The target is bacterial arsenate reductase: MTLYGLPTCSLCAAALKAFAAADIAVTFRDIRADPLTAEEWAPLIHEFGSTLIDRKSPAYRSLSAFLRESDTDAQLLANPVLMARPVITDGTRFTLGWDAPQQAAWGL
The starting binder is a nanobody, numbered straight along the chain as shown: EVQLVESGGGLVQAGGSLRLSCVASGIGANTDFMAWYRQPPGNERDWVATIIGDGTNYADSVKGRFTVSRDNAKNTLYLQMNSLEPEDTATYYCWDFNNPIWGQGTLVTVSS

Computed backbone of the complex, before any changes:
Amino acid sequence: MTLYGLPTCSLCAAALKAFAAADIAVTFRDIRADPLTAEEWAPLIHEFGSTLIDRKSPAYRSLSAFLRESDTDAQLLANPVLMARPVITDGTRFTLGWDAPQQAAWGL
Amino acid sequence: EVQLVESGGGLVQAGGSLRLSCVASGIGANTDFMAWYRQPPGNERDWVATIIGDGTNYADSVKGRFTVSRDNAKNTLYLQMNSLEPEDTATYYCWDFNNPIWGQGTLVTVSS
């Protein structure tokens, strides 16, 4: 099971603590310091489509007009911090965010 | 209130070994959710290793050469670095997911 996020993301940290408290193993993937390849992005983009982009983020507001009009994969390859966080998957189940429904999906 | 202090860096020849330490101190300090990062000169920080509970994970570039461990009694995180290469030259930082402040780090220089 993998959590995609940033070490500075408070929701990512909250999720990691919740999994550890429940003795659920999780691998943390830092999407900036250990960038994803196009092949690794593909299943996440397939699951979430354009909702994978955090349009309220400062990174999104800083995008060029060209990149803002680009496809989701081009945006994330150019700037992985655009990804809404956390994204959690065991390879079959995928969740985005850390509200009550996402917590329940992982038995929390 | 929690402080992280990295140590054990220095100058080492290629092929050599070095062990880094990260001491967590202050009220509520622990080593349950920790990571090692490094910042090569002139570059951004790269992820090196993570230890979350009993789970460890490593960057592909250091797998088989680096080992992360902890001593909970001392609130200390370790990074054992073996078979060091010039590209391992960087300032090394530990990270506590509970404490989002970077310390000054410890410099590792690997000479060719």
Every structure here is modelled and every effect on binding is a computed call, based on how a structure prediction model scored the interface, not a measurement.

What happens when Phe97, in the binder's CDR3 loop, is exchanged for a smaller aliphatic residue, Phe97→Val? The variant ranks far lower than the parent, which stays as it is. In the parent, Phe97 lies against the target's Pro7, Leu16 and Phe28, a largely hydrophobic group. With Val97 the model no longer settles on a confident placement, so no replacement contacts can be read. A likely reason is size: valine is smaller and has no aromatic ring, so it probably covers those three residues less well.

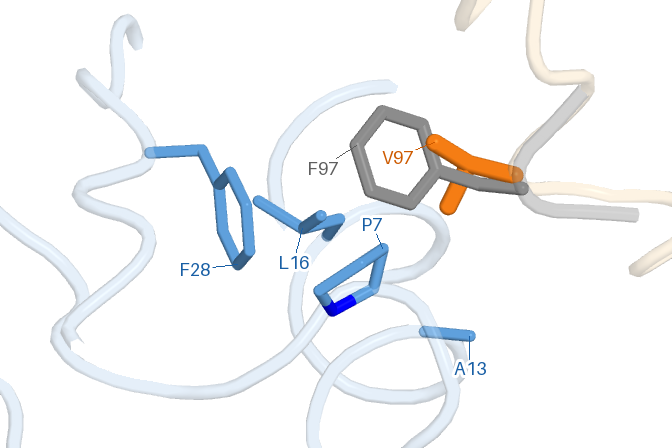
Phe97→Val laid onto the parent's pose, with the old side chain in gray, the new one in orange and the target's Pro7, Ala13, Leu16 and Phe28 in blue. These views use one predicted model apiece and draw its polar contacts as dashes; the text goes by what most predictions agree on, which may be fewer bonds.

How does the interface respond to two substitutions made together, Asn57→Leu in CDR2 and Asn98→Trp in CDR3? Predicted binding is far weaker, and neither substitution is kept. Asn57 rests on the target's Thr27, while Asn98 touches Lys17 and hydrogen-bonds to it. Once both are replaced, the binder has no reliable predicted position. Each substitution trades a polar amide for a bulky hydrophobic group, which may suit a threonine and a lysine poorly. The pair was changed at once, so this variant cannot say which substitution does the damage.

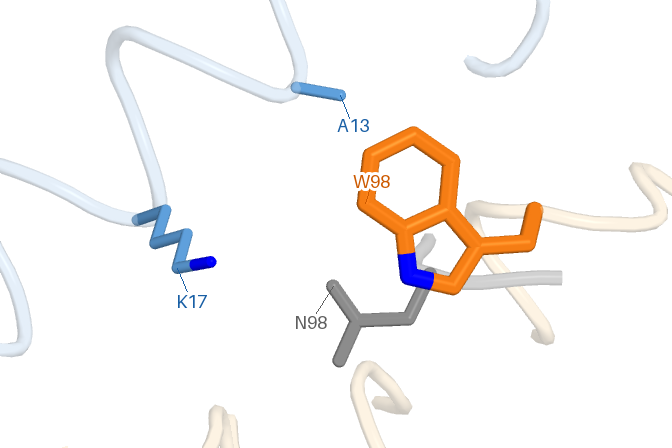
Asn98→Trp, from the variant that also carries Asn57→Leu, with the target's Ala13 and Lys17.

Can the binder take Ile52→Val in CDR2 together with Asn98→Lys in CDR3? This pair is predicted to be strongly deleterious, and the parent is unchanged. Ile52 sits against the target's Leu16, and Asn98 again supplies the contact and hydrogen bond to Lys17. Neither new residue has a trustworthy modelled contact. Ile52→Val is a small trim of one hydrophobic side chain, whereas Asn98→Lys sets a positive charge near the target's own lysine, where repulsion is plausible. That makes Lys98 the likelier problem, but the two are not separated here.

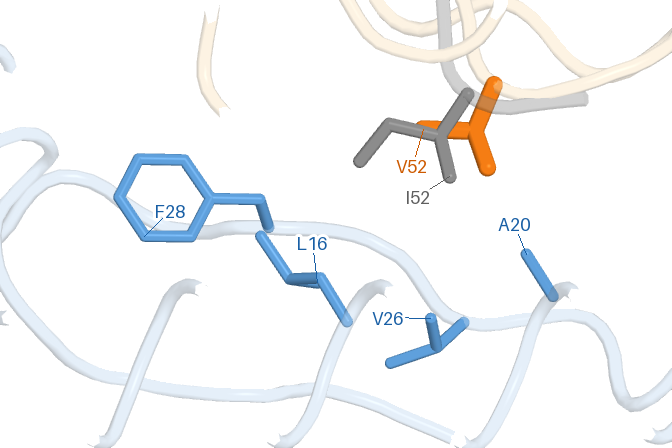
Ile52→Val, from the variant that also carries Asn98→Lys, laid onto the parent's pose with the target's Leu16, Ala20, Val26 and Phe28.

Would a different polar side chain serve at CDR2 position 57, as in Asn57→Thr? It ranks far lower than the parent and is not carried forward. The parent's Asn57 leans on the target's Thr27; with Thr57 the predicted complex loses its definition and that contact can no longer be relied on. Threonine is still polar but lacks asparagine's amide group, so polarity alone is probably not enough at this spot.

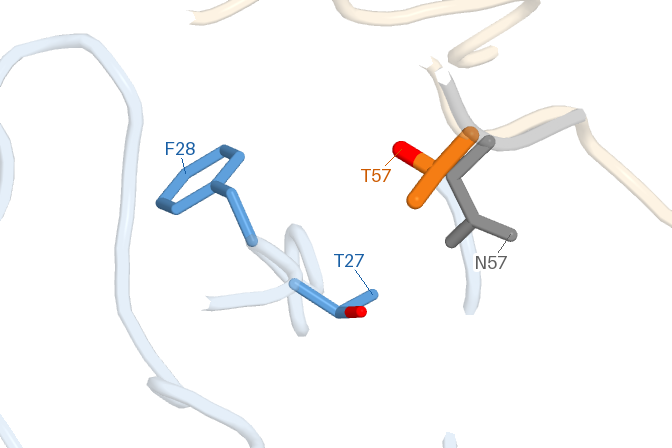
Asn57→Thr beside the target's Thr27 and Phe28.

What does Pro100→Ala do near the end of CDR3? It ranks higher than the parent, so Ala100 is carried forward into the new parent. Neither the old proline nor the new alanine keeps a lasting contact with the target, so the contacts do not explain the gain. One possibility is indirect: alanine lacks proline's rigid ring, which may let the loop adopt a slightly different shape.

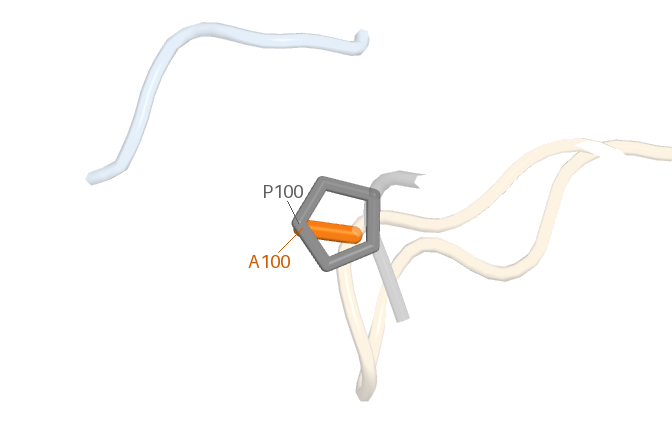
Pro100→Ala in CDR3, with no target residue close enough to be drawn.

Does CDR2 have a use for a negative charge, introduced by Gly53→Asp? The effect is predicted to be neutral, and the parent keeps its glycine. Gly53 has no steady contact with the target. Asp53 reaches only far enough to graze Ala20, and meanwhile the hydrogen bond between the binder's Asn98 and the target's Lys17 disappears. Alanine offers a charged side chain no partner, which may be why the added reach brings no predicted benefit.

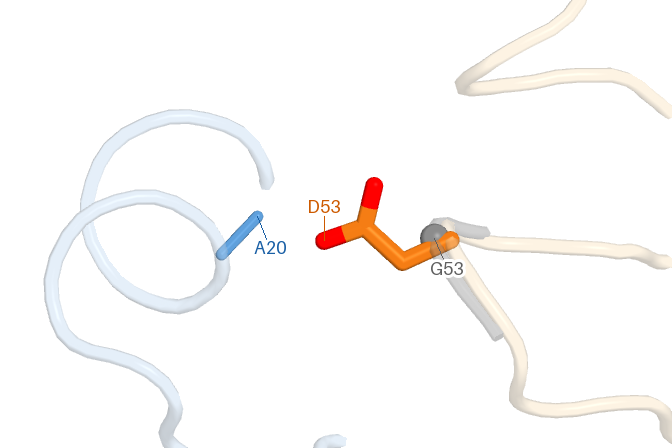
Gly53→Asp with the target's Ala20.

What if position 57 loses its side chain while position 97 gains a larger one, in the combination Asn57→Gly and Phe97→Trp? Predicted binding is much weaker, and both substitutions are dropped. In the current parent, Asn57 makes only a light contact with the target's Thr27, while Phe97 is still seated on Pro7, Leu16 and Phe28. The variant yields no dependable arrangement of either new residue. Glycine removes a contact outright, and tryptophan may be too large for the space phenylalanine fills, but the combination leaves their shares unknown.

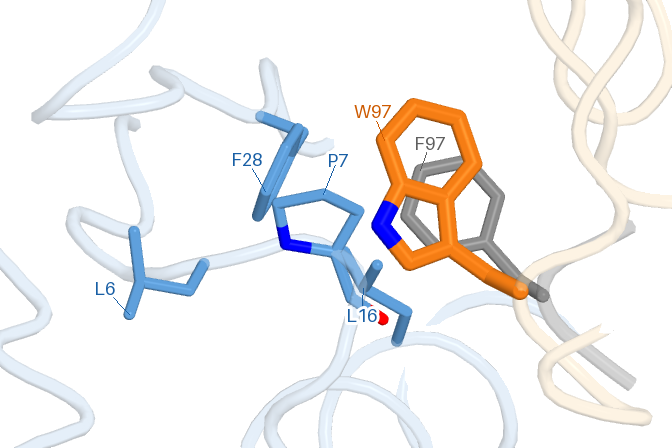
Phe97→Trp, from the variant that also carries Asn57→Gly, laid onto the parent's pose with the target's Leu6, Pro7, Leu16 and Phe28.

Could a large aromatic residue at position 57 make more of the target's Thr27, as in Asn57→Tyr? The variant ranks far below the parent, which remains in place. Asn57 touches Thr27 only lightly, yet the model loses confidence in the whole pose when Tyr57 replaces it. Tyrosine can still form hydrogen bonds, so its much greater bulk is the more likely difficulty.

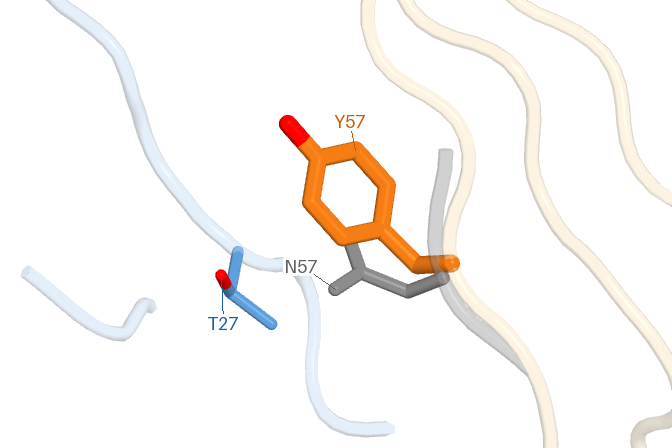
Asn57→Tyr laid onto the parent's pose, with the target's Thr27.

And what of Asn98→Phe, a single substitution in CDR3? It is predicted to be severely deleterious, and Asn98 stays. In the parent this asparagine both touches the target's Lys17 and hydrogen-bonds to it. Phenylalanine's side chain cannot form that kind of hydrogen bond, and the predicted complex has no firm placement once it is there. Losing a polar partner for the lysine is the simplest explanation.

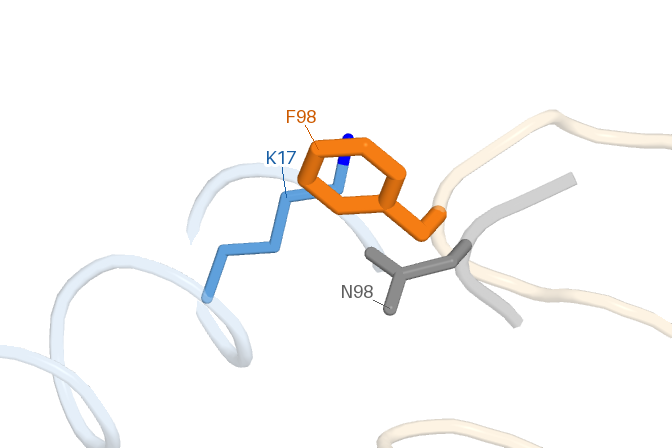
Asn98→Phe beside the target's Lys17.

How does position 57 fare with a small hydroxyl side chain, Asn57→Ser? This variant ranks lower than the parent, a plain loss rather than a collapse, and it is not carried forward. Here the pose survives: Ser57 makes the same light contact with the target's Thr27 that Asn57 does. The listed contacts therefore do not account for the drop. Serine is shorter and has no amide, and that may be what costs it.

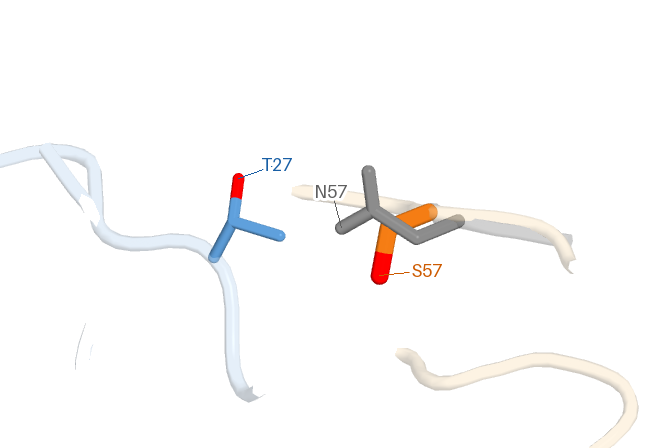
Asn57→Ser with the target's Thr27.

What does Asn57→Leu do when it is the only substitution? It ranks far lower, and the parent holds. Asn57's light touch on the target's Thr27 gives way to an uncertain pose. Leucine is close to asparagine in size but is not polar, so the loss of polarity is the probable cause. This also shows that leucine at position 57 is enough on its own to spoil the prediction, at least in the parent with Ala100.

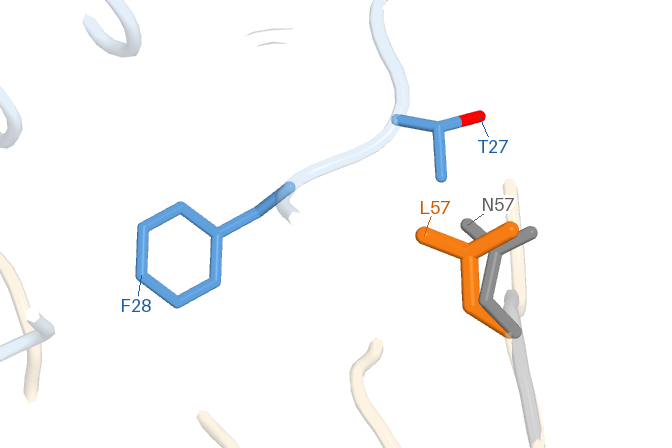
Asn57→Leu laid onto the parent's pose, with the target's Thr27 and Phe28.

Does CDR3 position 95 need its aromatic ring, or will Trp95→Leu do? Predicted binding is far weaker with leucine, so tryptophan remains. Trp95 covers the target's Pro7 and Thr8, and no such contact can be assigned with confidence to Leu95. Leucine is hydrophobic but smaller and not aromatic; it probably lacks the flat surface that sits well against a proline.

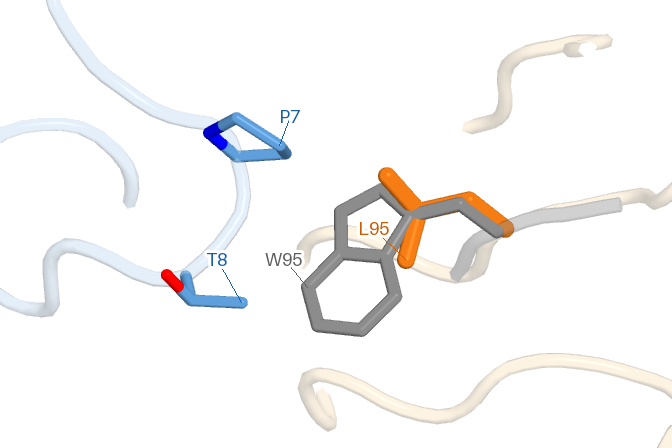
Trp95→Leu with the target's Pro7 and Thr8.

What follows from pairing Thr31→Leu in CDR1 with Trp95→Phe in CDR3? The pair is predicted to be beneficial, and both Leu31 and Phe95 enter the new parent. Phe95 keeps the contacts of Trp95, on the target's Pro7 and Thr8, which fits the idea that an aromatic ring is what counts there. Residue 31 has no steady contact with the target before or after. The contacts therefore do not show where the gain comes from, and the two substitutions have yet to be told apart.

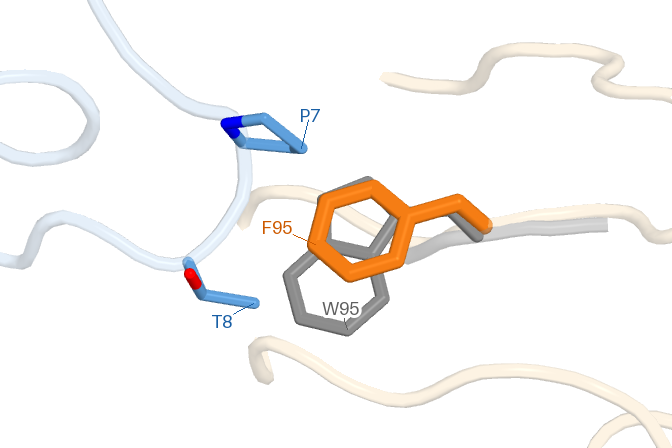
Trp95→Phe, from the variant that also carries Thr31→Leu, with the target's Pro7 and Thr8.

Can CDR3 give up both of its phenylalanines, through Phe95→Leu and Phe97→Asn? The variant ranks far lower, and the parent keeps the two rings. Phe95 lies on the target's Pro7 and Thr8, and Phe97 on Pro7, Leu16 and Phe28. With both replaced, the model offers no pose worth trusting. Two aromatic groups vanish from a hydrophobic patch, one of them in favor of a polar amide, so a large loss is unsurprising, though it cannot be divided between the two.

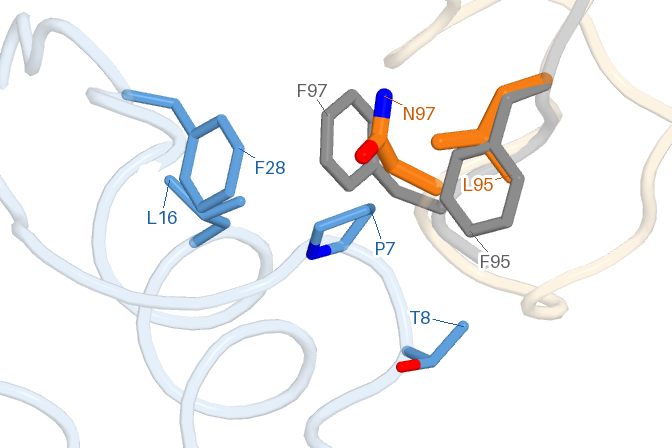
Phe95→Leu and Phe97→Asn laid onto the parent's pose, with the target's Pro7, Thr8, Leu16 and Phe28.

Does Gly53→Asp behave the same way now that the parent carries Leu31 and Phe95? It does not: here it is predicted to be strongly deleterious, where in the earlier parent it was neutral. Glycine 53 is kept. It still has no steady contact with the target, and Asp53 now comes without a confident pose. The contacts do not explain the change in response; it shows only that the effect of this charge depends on the rest of the binder.

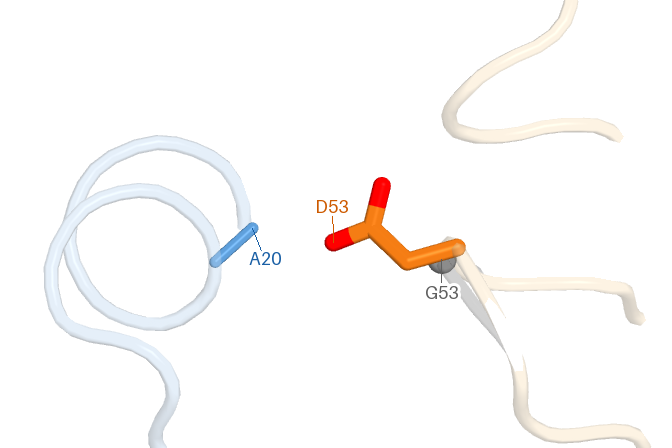
Gly53→Asp laid onto the parent's pose, with the target's Ala20.

What becomes of the interface when two side chains shrink together, Asn57→Ser and Phe97→Ala? Predicted binding is far weaker, and neither substitution is adopted. Asn57 has its slight contact with the target's Thr27, and Phe97 its broader one with Pro7, Leu16 and Phe28; neither has a reliable successor. Alanine is too small to replace a phenylalanine ring, which may account for much of the loss. Still, Ser57 was already unfavorable alone in an earlier parent, so the blame may be shared.

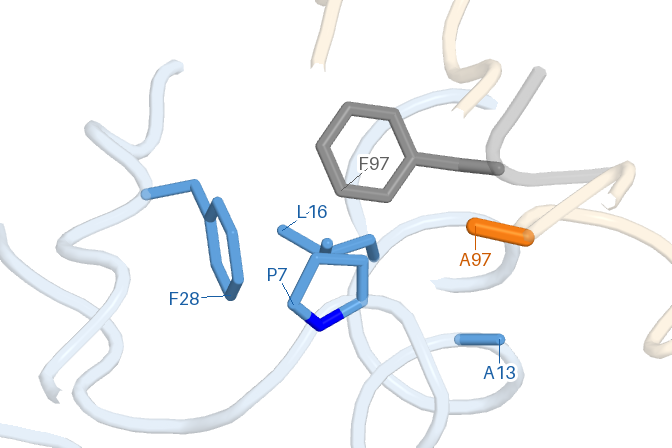
Phe97→Ala, from the variant that also carries Asn57→Ser, with the target's Pro7, Ala13, Leu16 and Phe28.

Is there anything to choose between the two aromatic residues at position 95, tested by Phe95→Trp? The substitution is predicted to be neutral, and the parent retains Phe95. Either ring rests on the target's Pro7 and Thr8, so both seem to meet the same need. The result also sheds light on the earlier pair. This variant has Leu31 with the original Trp95, and it ranks level with the parent, which suggests that most of that gain came with Leu31, even though Leu31 has no steady contact with the target.

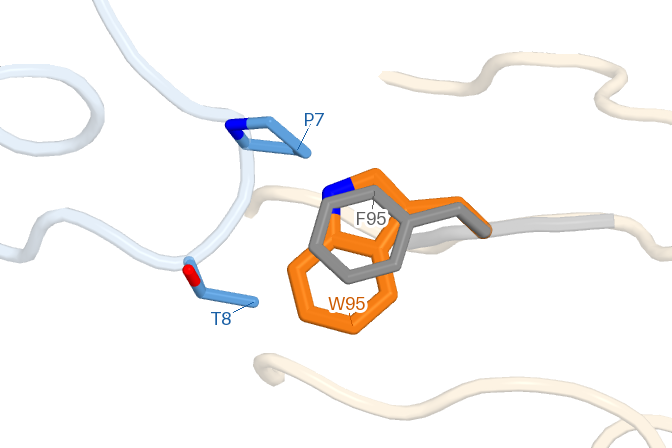
Phe95→Trp with the target's Pro7 and Thr8.

What does CDR1 position 33 gain or lose when its ring becomes a branched aliphatic chain, Phe33→Ile? The variant ranks higher, and Ile33 is carried forward. Phe33 lies against the target's Lys17 and Ala20; Ile33 keeps both and adds Leu16. The neighbors shift too: the binder's Ile52 moves from Leu16 to Val26, Asn57 makes a firmer contact with Thr27, and Phe95 lets go of Thr8 while staying on Pro7. A compact hydrophobic side chain probably suits the small, greasy surface around Leu16 and Ala20.

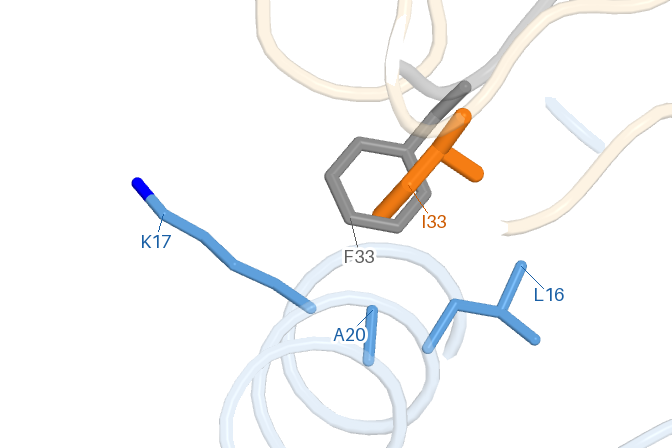
Phe33→Ile with the target's Leu16, Lys17 and Ala20.

The best design overall is this last parent, which carries Leu31, Ile33, Phe95 and Ala100 and ranks far higher than the starting nanobody: EVQLVESGGGLVQAGGSLRLSCVASGIGANLDIMAWYRQPPGNERDWVATIIGDGTNYADSVKGRFTVSRDNAKNTLYLQMNSLEPEDTATYYCFDFNNAIWGQGTLVTVSS

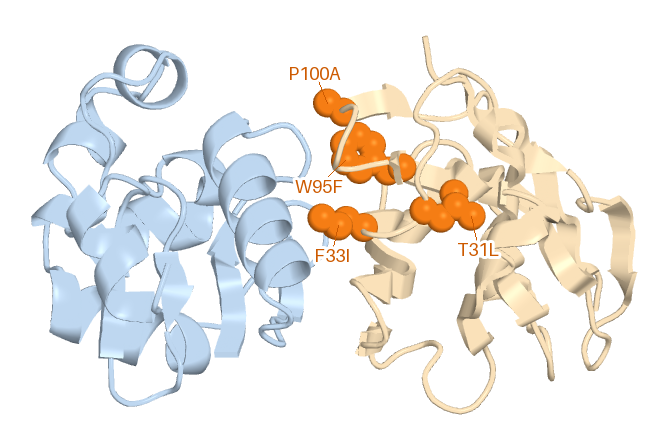
The whole final complex, with the target in pale blue, the binder in pale orange and the side chains that differ from the start as orange spheres.

What this target wants, as far as the predictions go, is a hydrophobic center with a few well-placed polar contacts around it. CDR3 carries much of that center. At position 97 the predictions favor phenylalanine, set against the target's Pro7, Leu16 and Phe28. Valine fails there alone, while tryptophan, asparagine and alanine fail only in company with other substitutions, so the case against those three is less certain. Position 95 wants an aromatic ring on Pro7: phenylalanine and tryptophan are nearly interchangeable, and leucine is best avoided.

In CDR1, position 33 favors isoleucine over phenylalanine, in contact with the target's Leu16, Lys17 and Ala20. In CDR2, Ile52 supplies another hydrophobic contact, on Val26 in the final design; valine there was tried only alongside Lys98, so its own effect is open.

Position 57 is the most exacting. Asparagine beside the target's Thr27 is favored over everything tried: serine costs something, threonine, tyrosine and leucine cost a great deal, and glycine was seen only in a failed pair. At position 98 the predictions favor keeping asparagine and avoiding phenylalanine, with tryptophan and lysine doubtful because they were never tried alone. Its link to Lys17 is not among the contacts of the final design, however, so its role there is less clear.

Two framework residues, never varied, also hold the edge of the site: Tyr37 hydrogen-bonds to the target's Asp30 and touches Ala33, and Trp47 pairs with Ala33 backbone to backbone while covering Ala33 and Asp34. Keeping them is the cautious choice. An aspartate at position 53 is best avoided, since it never helps and does harm in the later parent. Finally, Leu31 and Ala100 are favored without touching the target steadily, a reminder that residues beside an interface can matter as well as those within it.